The target was the bacterial co-chaperonin GroES.

Target sequence: MEKTNVKPLGDNVLVEPQEAKKKTEQGIYLPDDASGETPQEGKIIAIGDSKEIKVKKGQTVIFKRYGGTDIKINDKKYIILKNEDILAIVE

Starting nanobody, numbered sequentially along its chain: QLQLVESGGGLVQAGGSMRLSCAASGFTDDDGMGWHRQAPGKQRELVAKIRGGSTYYDDSVKGRFTISRDNTKNTVYLQMNSLKVEDTAVYYCAALALDGNSLSGYWGQGTQVTVSS

Predicted starting complex, target first:
């Protein structure tokens, strides 16, 4: 059995980005373009131990992606972001 | 101890059916489970996944394959119907688990599925 473990450190968080093809009934979704400045939506999977982090695991957030680092776990893309790149919590 | 062990692969004629099993010791319903496959000379690709009753299928297998989970046996199944030669691949059971403040990805050893015409 092969295993990969990812734990964000410090003020980093691990985010599962929302797939661009998903739409609400209203057709609202964040576009999947290459600009890097388009805000993205994603779910917080894990958080580092910095007290500055105000988000919690399970929350949906909007973030600026161009500063983050892409990783793959089980062939699925995740993003490691600094807390400062998180713009909003979606409730 | 966490383990993923696939079984049920083998040779099957096109149009036939086969069920793969993944013994997934130590994983819970909140853990993401899935099947991936790798054909010779190709990249490994997602086939199906299941988490908490929600399922997802690659377009190439929709309507033919069904993923299911039996939590009493800690086993994930892939029922494969209407098999095509193009389904020939090594099939891997995979798990995504939250463990404390980290995300862990797991792969089983794989089981060969060969579809003959």
């Amino acid at each position: 059995m092969e295993k990969t473990n990812v734990k964000p450190l410090g003020d980093n968080v691990l985010v599962e980005p929302q797939e661009a093809k998903k739409k609400t009934e209203q057709g609202i979704y964040l576009p999947d373009d290459a600009s890097g400045e388009t805000p993205q939506e994603g779910k917080i999977i894990a958080i580092g131990d910095s007290k500055e982090i105000k988000v919690k695991k399970g929350q949906t957030v909007i973030f600026k992606r161009y500063g983050g680092t892409d990783i793959k776990i089980n062939d699925k893309k995740y993003i490691i972001l600094k807390n400062e790149d998180i713009l909003a919590i979606v409730e | 101890q966490l383990q993923l062990v696939e079984s049920g692969g083998g040779l099957v004629q096109a149009g036939g059916s086969m069920r793969l099993s993944c013994a997934a010791s130590g994983f819970t319903d909140d853990d993401g489970m899935g099947w991936h496959r790798q054909a010779p000379g190709k990249q490994r690709e997602l086939v199906a996944k299941i988490r908490g009753g929600s399922t997802y299928y690659d377009d190439s297998v929709k309507g033919r394959f069904t993923i299911s989970r039996d939590n009493t046996k800690n086993t994930v199944y892939l029922q494969m119907n209407s098999l095509k030669v193009e389904d020939t691949a090594v099939y891997y059971c995979a798990a995504l688990a939250l463990d404390g403040n980290s995300l862990s990805g797991y792969w089983g050893q794989g089981t060969q599925v060969t579809v003959s015409s």

Every statement about binding here rests on computed assessments of predicted structures, with nothing measured.

The first variant carried Gly32Glu in the binder's CDR1, where the glycine had no consistent contact with the target. The prediction was that this substitution would improve binding. Glu32 formed a salt bridge with target Lys76, so the gain probably came from offering that lysine an acidic partner. This became the working design.

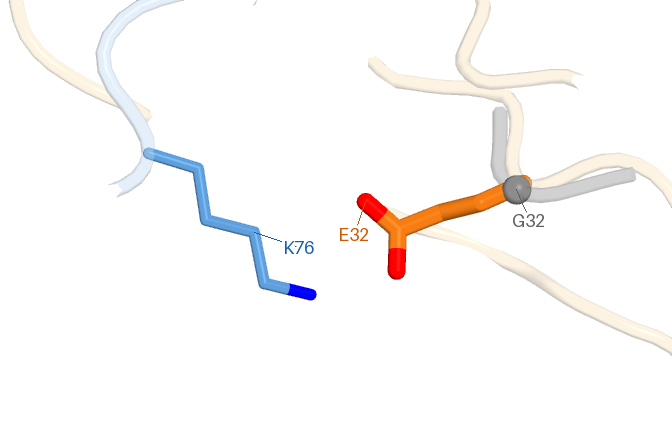
Gly32Glu beside target Lys76, with the old side chain in gray, the new one in orange and target residues in blue. Dashes in these pictures mark polar contacts in a single prediction; a bond that most other predictions lack is treated as absent in the text.

Leu96Thr + Ser104Leu + Gly105Thr altered CDR3. Leu96 had rested against target Ile73 and Asn74, Ser104 had hydrogen-bonded to target Asn5, and Gly105 had paired backbone to backbone with target Thr4. Relative to the working design, the predicted interaction was far weaker. The binder could not be placed reliably, leaving no new contacts to inspect and no way to divide the blame.

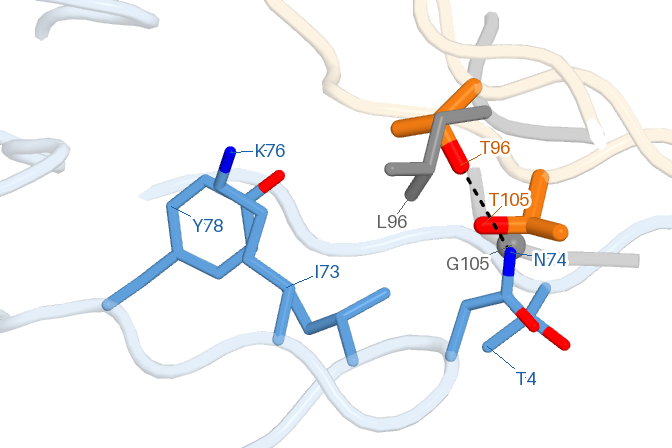
Gly105Thr and Leu96Thr with target Thr4, Ile73 and Asn74.

Next came Leu98Glu + Asn101Asp + Ser102Gly. Leu98 had grazed target Ile45, Asn101 had hydrogen-bonded to the backbone of target Ile47, and Ser102 had bonded to target Asn5 while lying against Lys7. The model indicated a stronger interface. Glu98 now lay against target Ile45 and Lys57, forming a salt bridge with the latter, and Asp101 bridged to target Lys7. Gly102 made only glancing contacts, and binder Gly100 lost its backbone hydrogen bond to target Lys57. The new charge pairs plausibly outweighed those losses, and all three substitutions entered the working design.

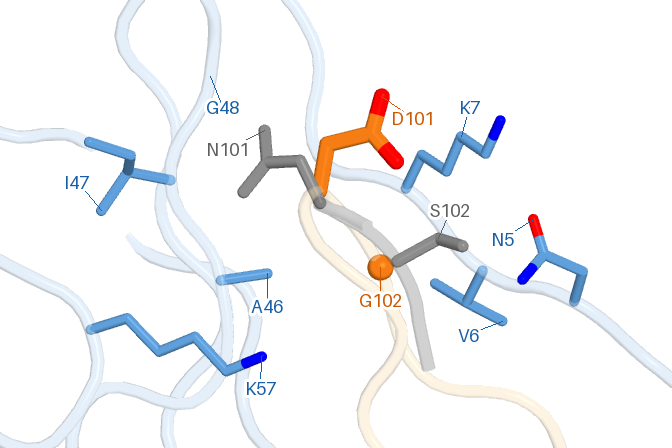
Asn101Asp and Ser102Gly with target Asn5, Lys7, Ile47 and Lys57.

Arg51Pro replaced a CDR2 arginine that sat near the like charge of target Lys43. The resulting nanobody was predicted to be a looser binder than the working design. Pro51 made no lasting target contact, although binder Trp107 gained packing against target Glu2. The contacts did not explain the loss; proline may have strained the local backbone.

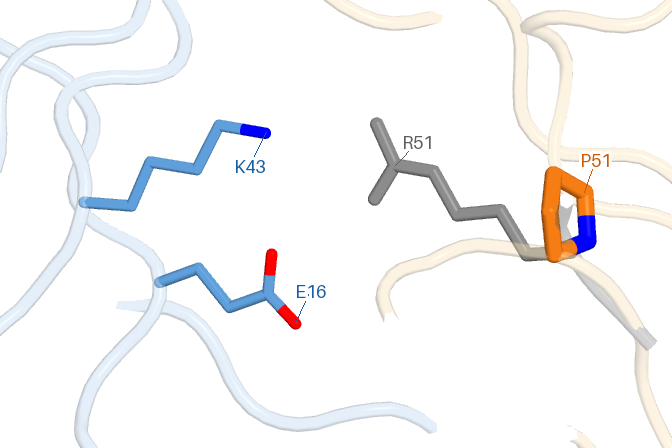
Arg51Pro with target Glu16 and Lys43.

Leu96Tyr put an aromatic ring where leucine had fitted against target Ile73, Asn74 and Lys76. The predicted outcome was a large loss of affinity. Tyr96 still touched target Asn74 and Lys76 and added a hydrogen bond to the Asn74 backbone, but it left Ile73. Binder Ala95 also lost its backbone bond to target Asn74, and Glu98 came away from target Ile45. The ring seemingly displaced the loop, at a cost that a new salt bridge from binder Arg51 to target Glu16 could not repay.

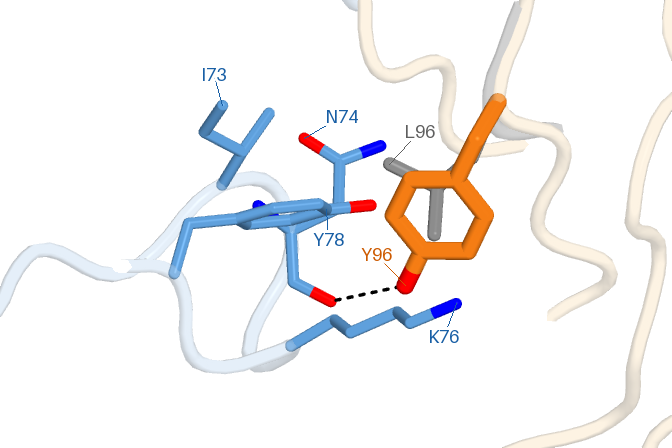
Leu96Tyr with target Ile73, Asn74, Lys76 and Tyr78.

In Gly100Ala + Ser104Arg + Tyr106Ser, the glycine had brushed target Lys57 and the serine had bonded to target Asn5. The tyrosine had lain across target Met1 and Lys3, with its backbone bonded to Asn74. After these substitutions, the computed affinity was much lower, and no dependable binding arrangement emerged. Losing the aromatic packing and bringing arginine to a lysine-rich surface were both plausible causes.

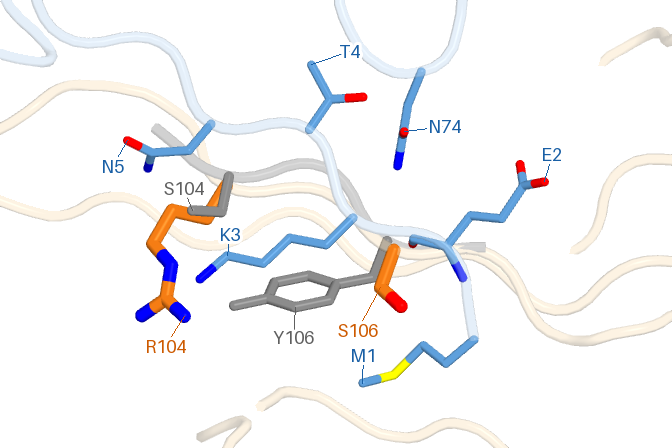
Tyr106Ser and Ser104Arg, overlaid on the earlier design's pose, with target Met1, Lys3 and Asn5.

Leu96Tyr + Tyr106Glu changed both the leucine beside target Ile73 and the tyrosine covering target Met1 and Lys3. With this pair, binding was expected to be severely compromised. The prediction did not settle on a convincing complex. Leu96Tyr had been very costly alone, so the result said little about Glu106 itself.

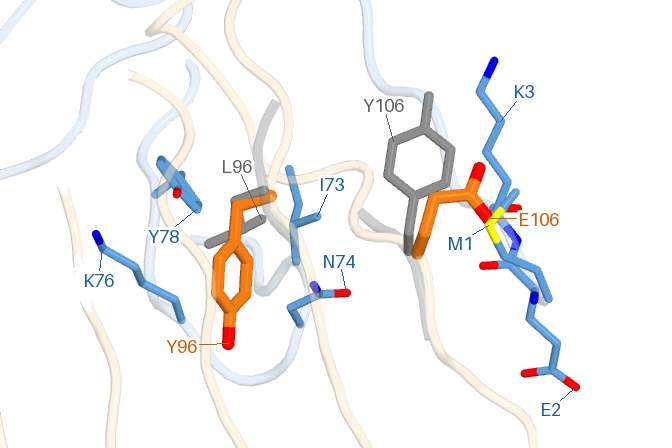
Leu96Tyr + Tyr106Glu, overlaid on the earlier design's pose, with target Met1, Lys3, Ile73 and Asn74.

Leu96Ile + Glu98Gln + Asp101Tyr reshaped the same leucine and replaced the acids paired with target Lys57 and Lys7. Compared with the working design, the modelled interaction was weaker. Ile96 kept target Asn74 and Lys76 but missed Ile73. Gln98 touched target Ile45 and bonded to its backbone, while Tyr101 leaned on target Lys7. Both salt bridges were gone, as was one between binder Arg44 and target Asp75, suggesting that neutral contacts were a poor exchange for charge pairs, though the altered branching at 96 could also have mattered.

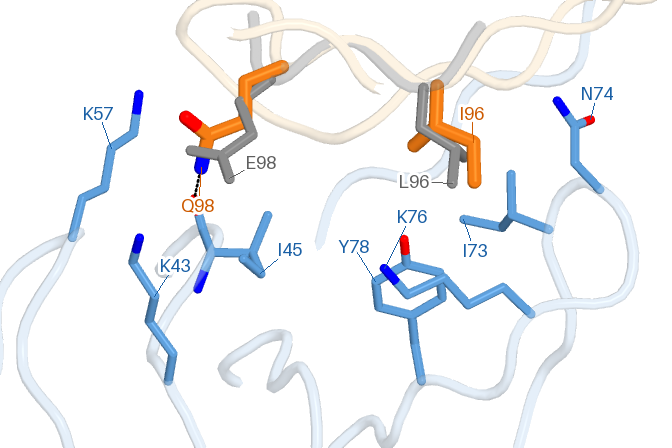
Leu96Ile and Glu98Gln with target Ile45, Lys57, Ile73 and Lys76.

Glu98Leu + Asp101Asn + Ser104Thr returned the partners of target Lys57 and Lys7 to their starting identities and enlarged the serine bonded to target Asn5. According to the model, this weakened the interface. Thr104 kept the hydrogen bond and added packing against target Lys3, whereas Leu98 and Asn101 only skimmed the surface. The two missing salt bridges were therefore the likeliest explanation.

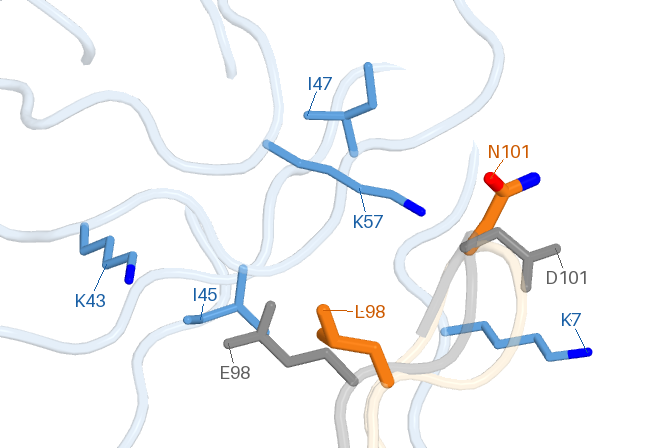
Asp101Asn and Glu98Leu with target Lys7, Ile45 and Lys57.

Lys49Trp + Glu98Val + Asp101Val put hydrophobic residues in place of a CDR2 lysine near target Lys76 and the acids facing target Lys57 and Lys7. This variant was predicted to bind far more loosely. Trp49 found no stable partner, Val98 scarcely reached target Lys57, and Val101 rested on target Lys7. Valine cannot pair with a lysine's charge, which probably contributed, and the bulky tryptophan may have carried a cost of its own.

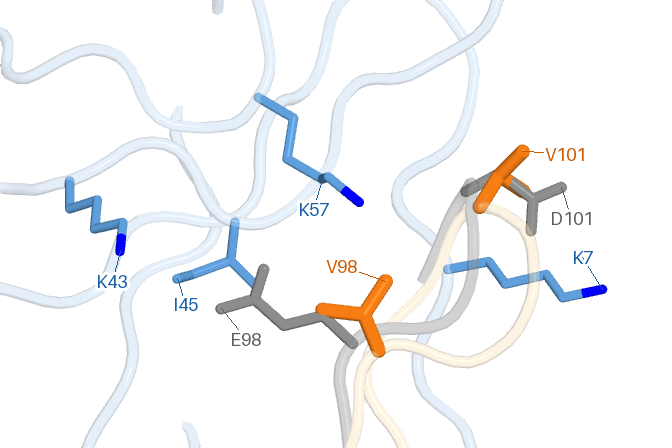
Asp101Val and Glu98Val with target Lys7, Ile45 and Lys57.

Glu32Pro exchanged the CDR1 glutamate that bridged to target Lys76 and also lay near the like charge of target Glu16. The computed result was a steep drop in affinity. Pro32 touched target Lys76 without a charge to offer it, and the bridge from binder Arg44 to target Asp75 disappeared. The drop exceeded the earlier gain over glycine, so proline's rigidity probably added to the price of losing the acid.

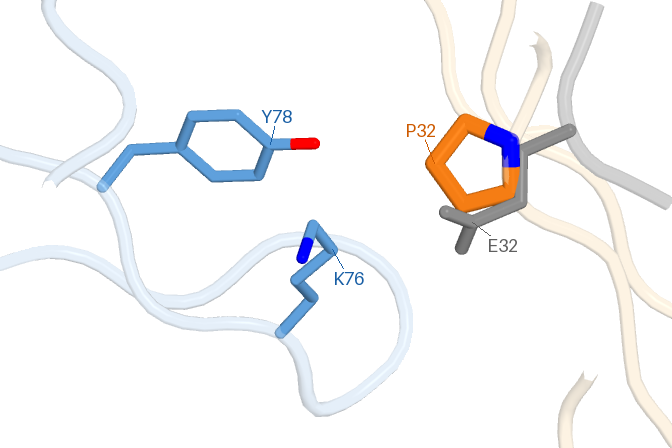
Glu32Pro with target Lys76 and Tyr78.

Asp101Asn + Leu103Phe + Gly105Asp involved the partner of target Lys7 and two residues whose backbones paired with target Val6 and Thr4, respectively. The Leu103 side chain had also nestled among target Leu14, Ile45, Ile73 and Tyr78. After the change, predicted affinity was far lower, with no trustworthy placement of the binder. Phenylalanine may have overfilled the hydrophobic patch, or Asp105 disturbed the backbone pairing, but neither effect could be separated from the lost charge at 101.

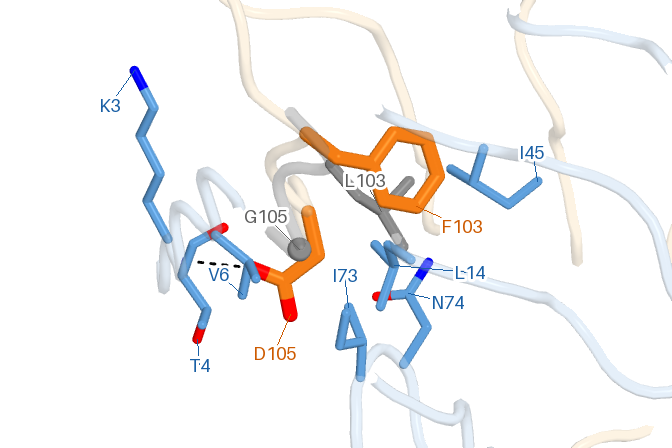
Leu103Phe and Gly105Asp with target Thr4, Val6, Leu14, Ile45 and Ile73.

Arg51Gln revisited the arginine near target Lys43. Binding was expected to be essentially unaffected, and the working design kept Arg51. Like proline, glutamine made no persistent target contact. The arginine thus seemed dispensable, and the earlier penalty was more likely peculiar to proline.

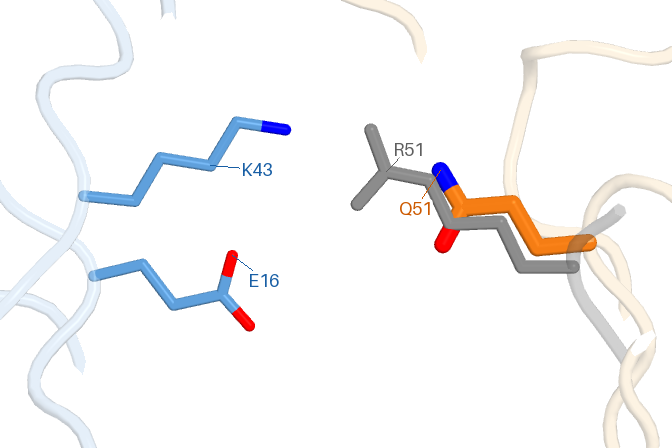
Arg51Gln with target Glu16 and Lys43.

Tyr106His placed a smaller, more polar ring where tyrosine had covered target Met1 and Lys3. Relative to the working design, it made the predicted interaction much weaker, and the complex was no longer well defined. As a lone substitution, it suggested that tyrosine's broad face against the methionine and the lysine's aliphatic stem helped anchor this end of CDR3.

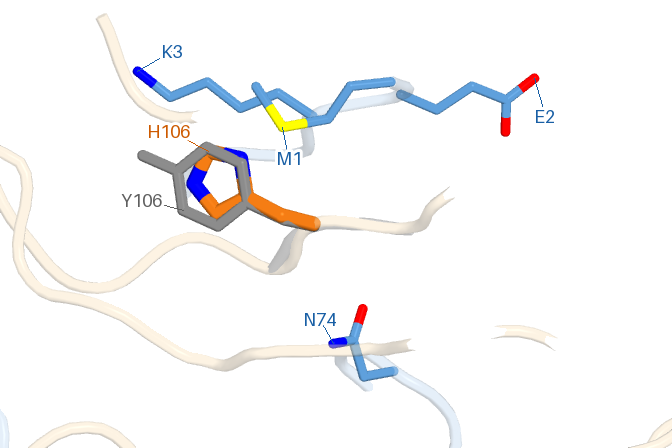
Tyr106His, overlaid on the earlier design's pose, with target Met1, Glu2, Lys3 and Asn74.

Leu96Gly + Gly100Arg removed the side chain lying against target Ile73, Asn74 and Lys76, and added a long one where glycine had lightly touched target Lys57. The model pointed to a greatly weakened interface and gave no reliable geometry. Lost packing, a floppier loop and repulsion between arginine and nearby target lysines could each have contributed.

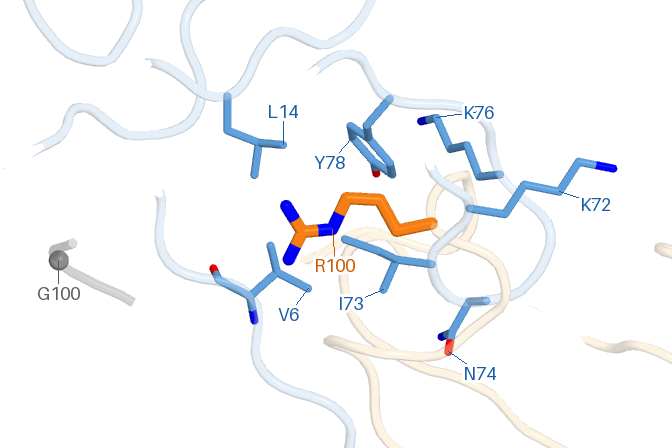
Gly100Arg, overlaid on the earlier design's pose, with target Lys72, Ile73, Asn74 and Lys76.

Gly105Tyr changed only the glycine whose backbone paired with target Thr4. The result was predicted to be a far looser binder, for which no credible docking was found. Every variant with a side chain here, whether threonine, aspartate or tyrosine, had fared badly, although only this one isolated the position. The close approach to the target strand probably required glycine's small size or backbone freedom.

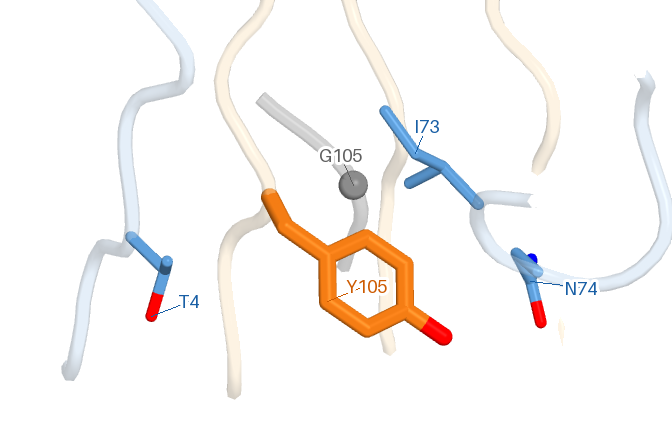
Gly105Tyr with target Thr4, Ile73 and Asn74.

In Asp99Glu + Gly102Ser, the aspartate had hydrogen-bonded to target Asn5, and the glycine had made faint contact with target Val6, Lys7 and Ala46. The predicted outcome was a gain of affinity. Glu99 formed a salt bridge with target Lys3, Ser102 recovered its bond to target Asn5 and its packing against Lys7, and binder Gly100 regained its backbone bond to target Lys57. The longer acid apparently reached a new lysine while serine took over the asparagine, though neither could be credited alone. Both were kept.

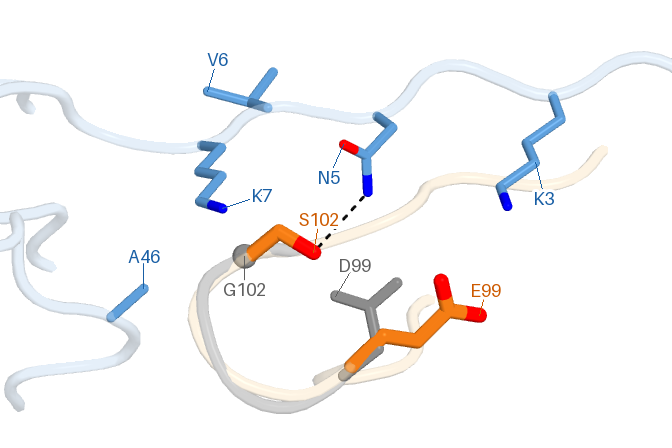
Gly102Ser and Asp99Glu with target Lys3, Asn5 and Lys7.

That variant was the best overall, with a confidently modelled interface and predicted binding far better than the start's. It differed from the start by Gly32Glu + Leu98Glu + Asp99Glu + Asn101Asp.

Final sequence: QLQLVESGGGLVQAGGSMRLSCAASGFTDDDEMGWHRQAPGKQRELVAKIRGGSTYYDDSVKGRFTISRDNTKNTVYLQMNSLKVEDTAVYYCAALAEEGDSLSGYWGQGTQVTVSS

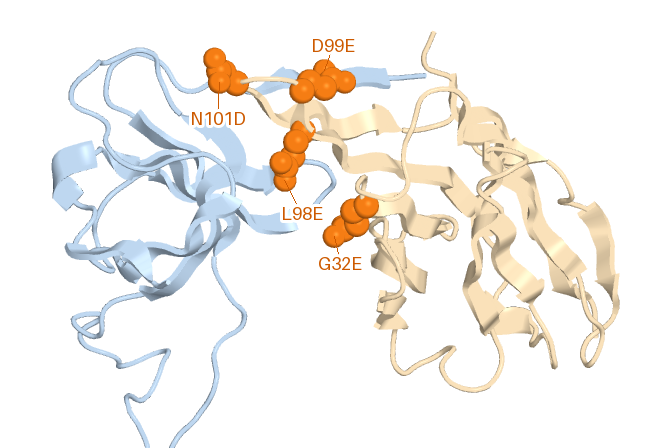
The whole final complex, with the target in pale blue, the binder in pale orange and side chains that differ from the start as orange spheres.

The predictions favored a binder that ran along the target's N-terminal strand, pairing the backbones of Leu103, Gly105 and Trp107 with target Val6, Thr4 and Glu2. Single substitutions supported leucine at 96 against target Ile73, glycine at 105, and tyrosine at 106 over target Met1 and Lys3. Leu103 in the hydrophobic patch and the small hydroxyl side chains at 102 and 104, beside target Asn5, completed this core, though they were varied only in combinations.

Around the core, the predictions favored acids facing the target's lysines: Glu32 for Lys76, Glu98 for Lys57 and Glu99 for Lys3. Asp101 was less certain, since its bridge to target Lys7 was not among the final contacts. They disfavored proline at binder positions 32 and 51, neutral replacements for the acids at 98 and 101 together, tyrosine at 96, added bulk at 105, and smaller or more polar residues at 106.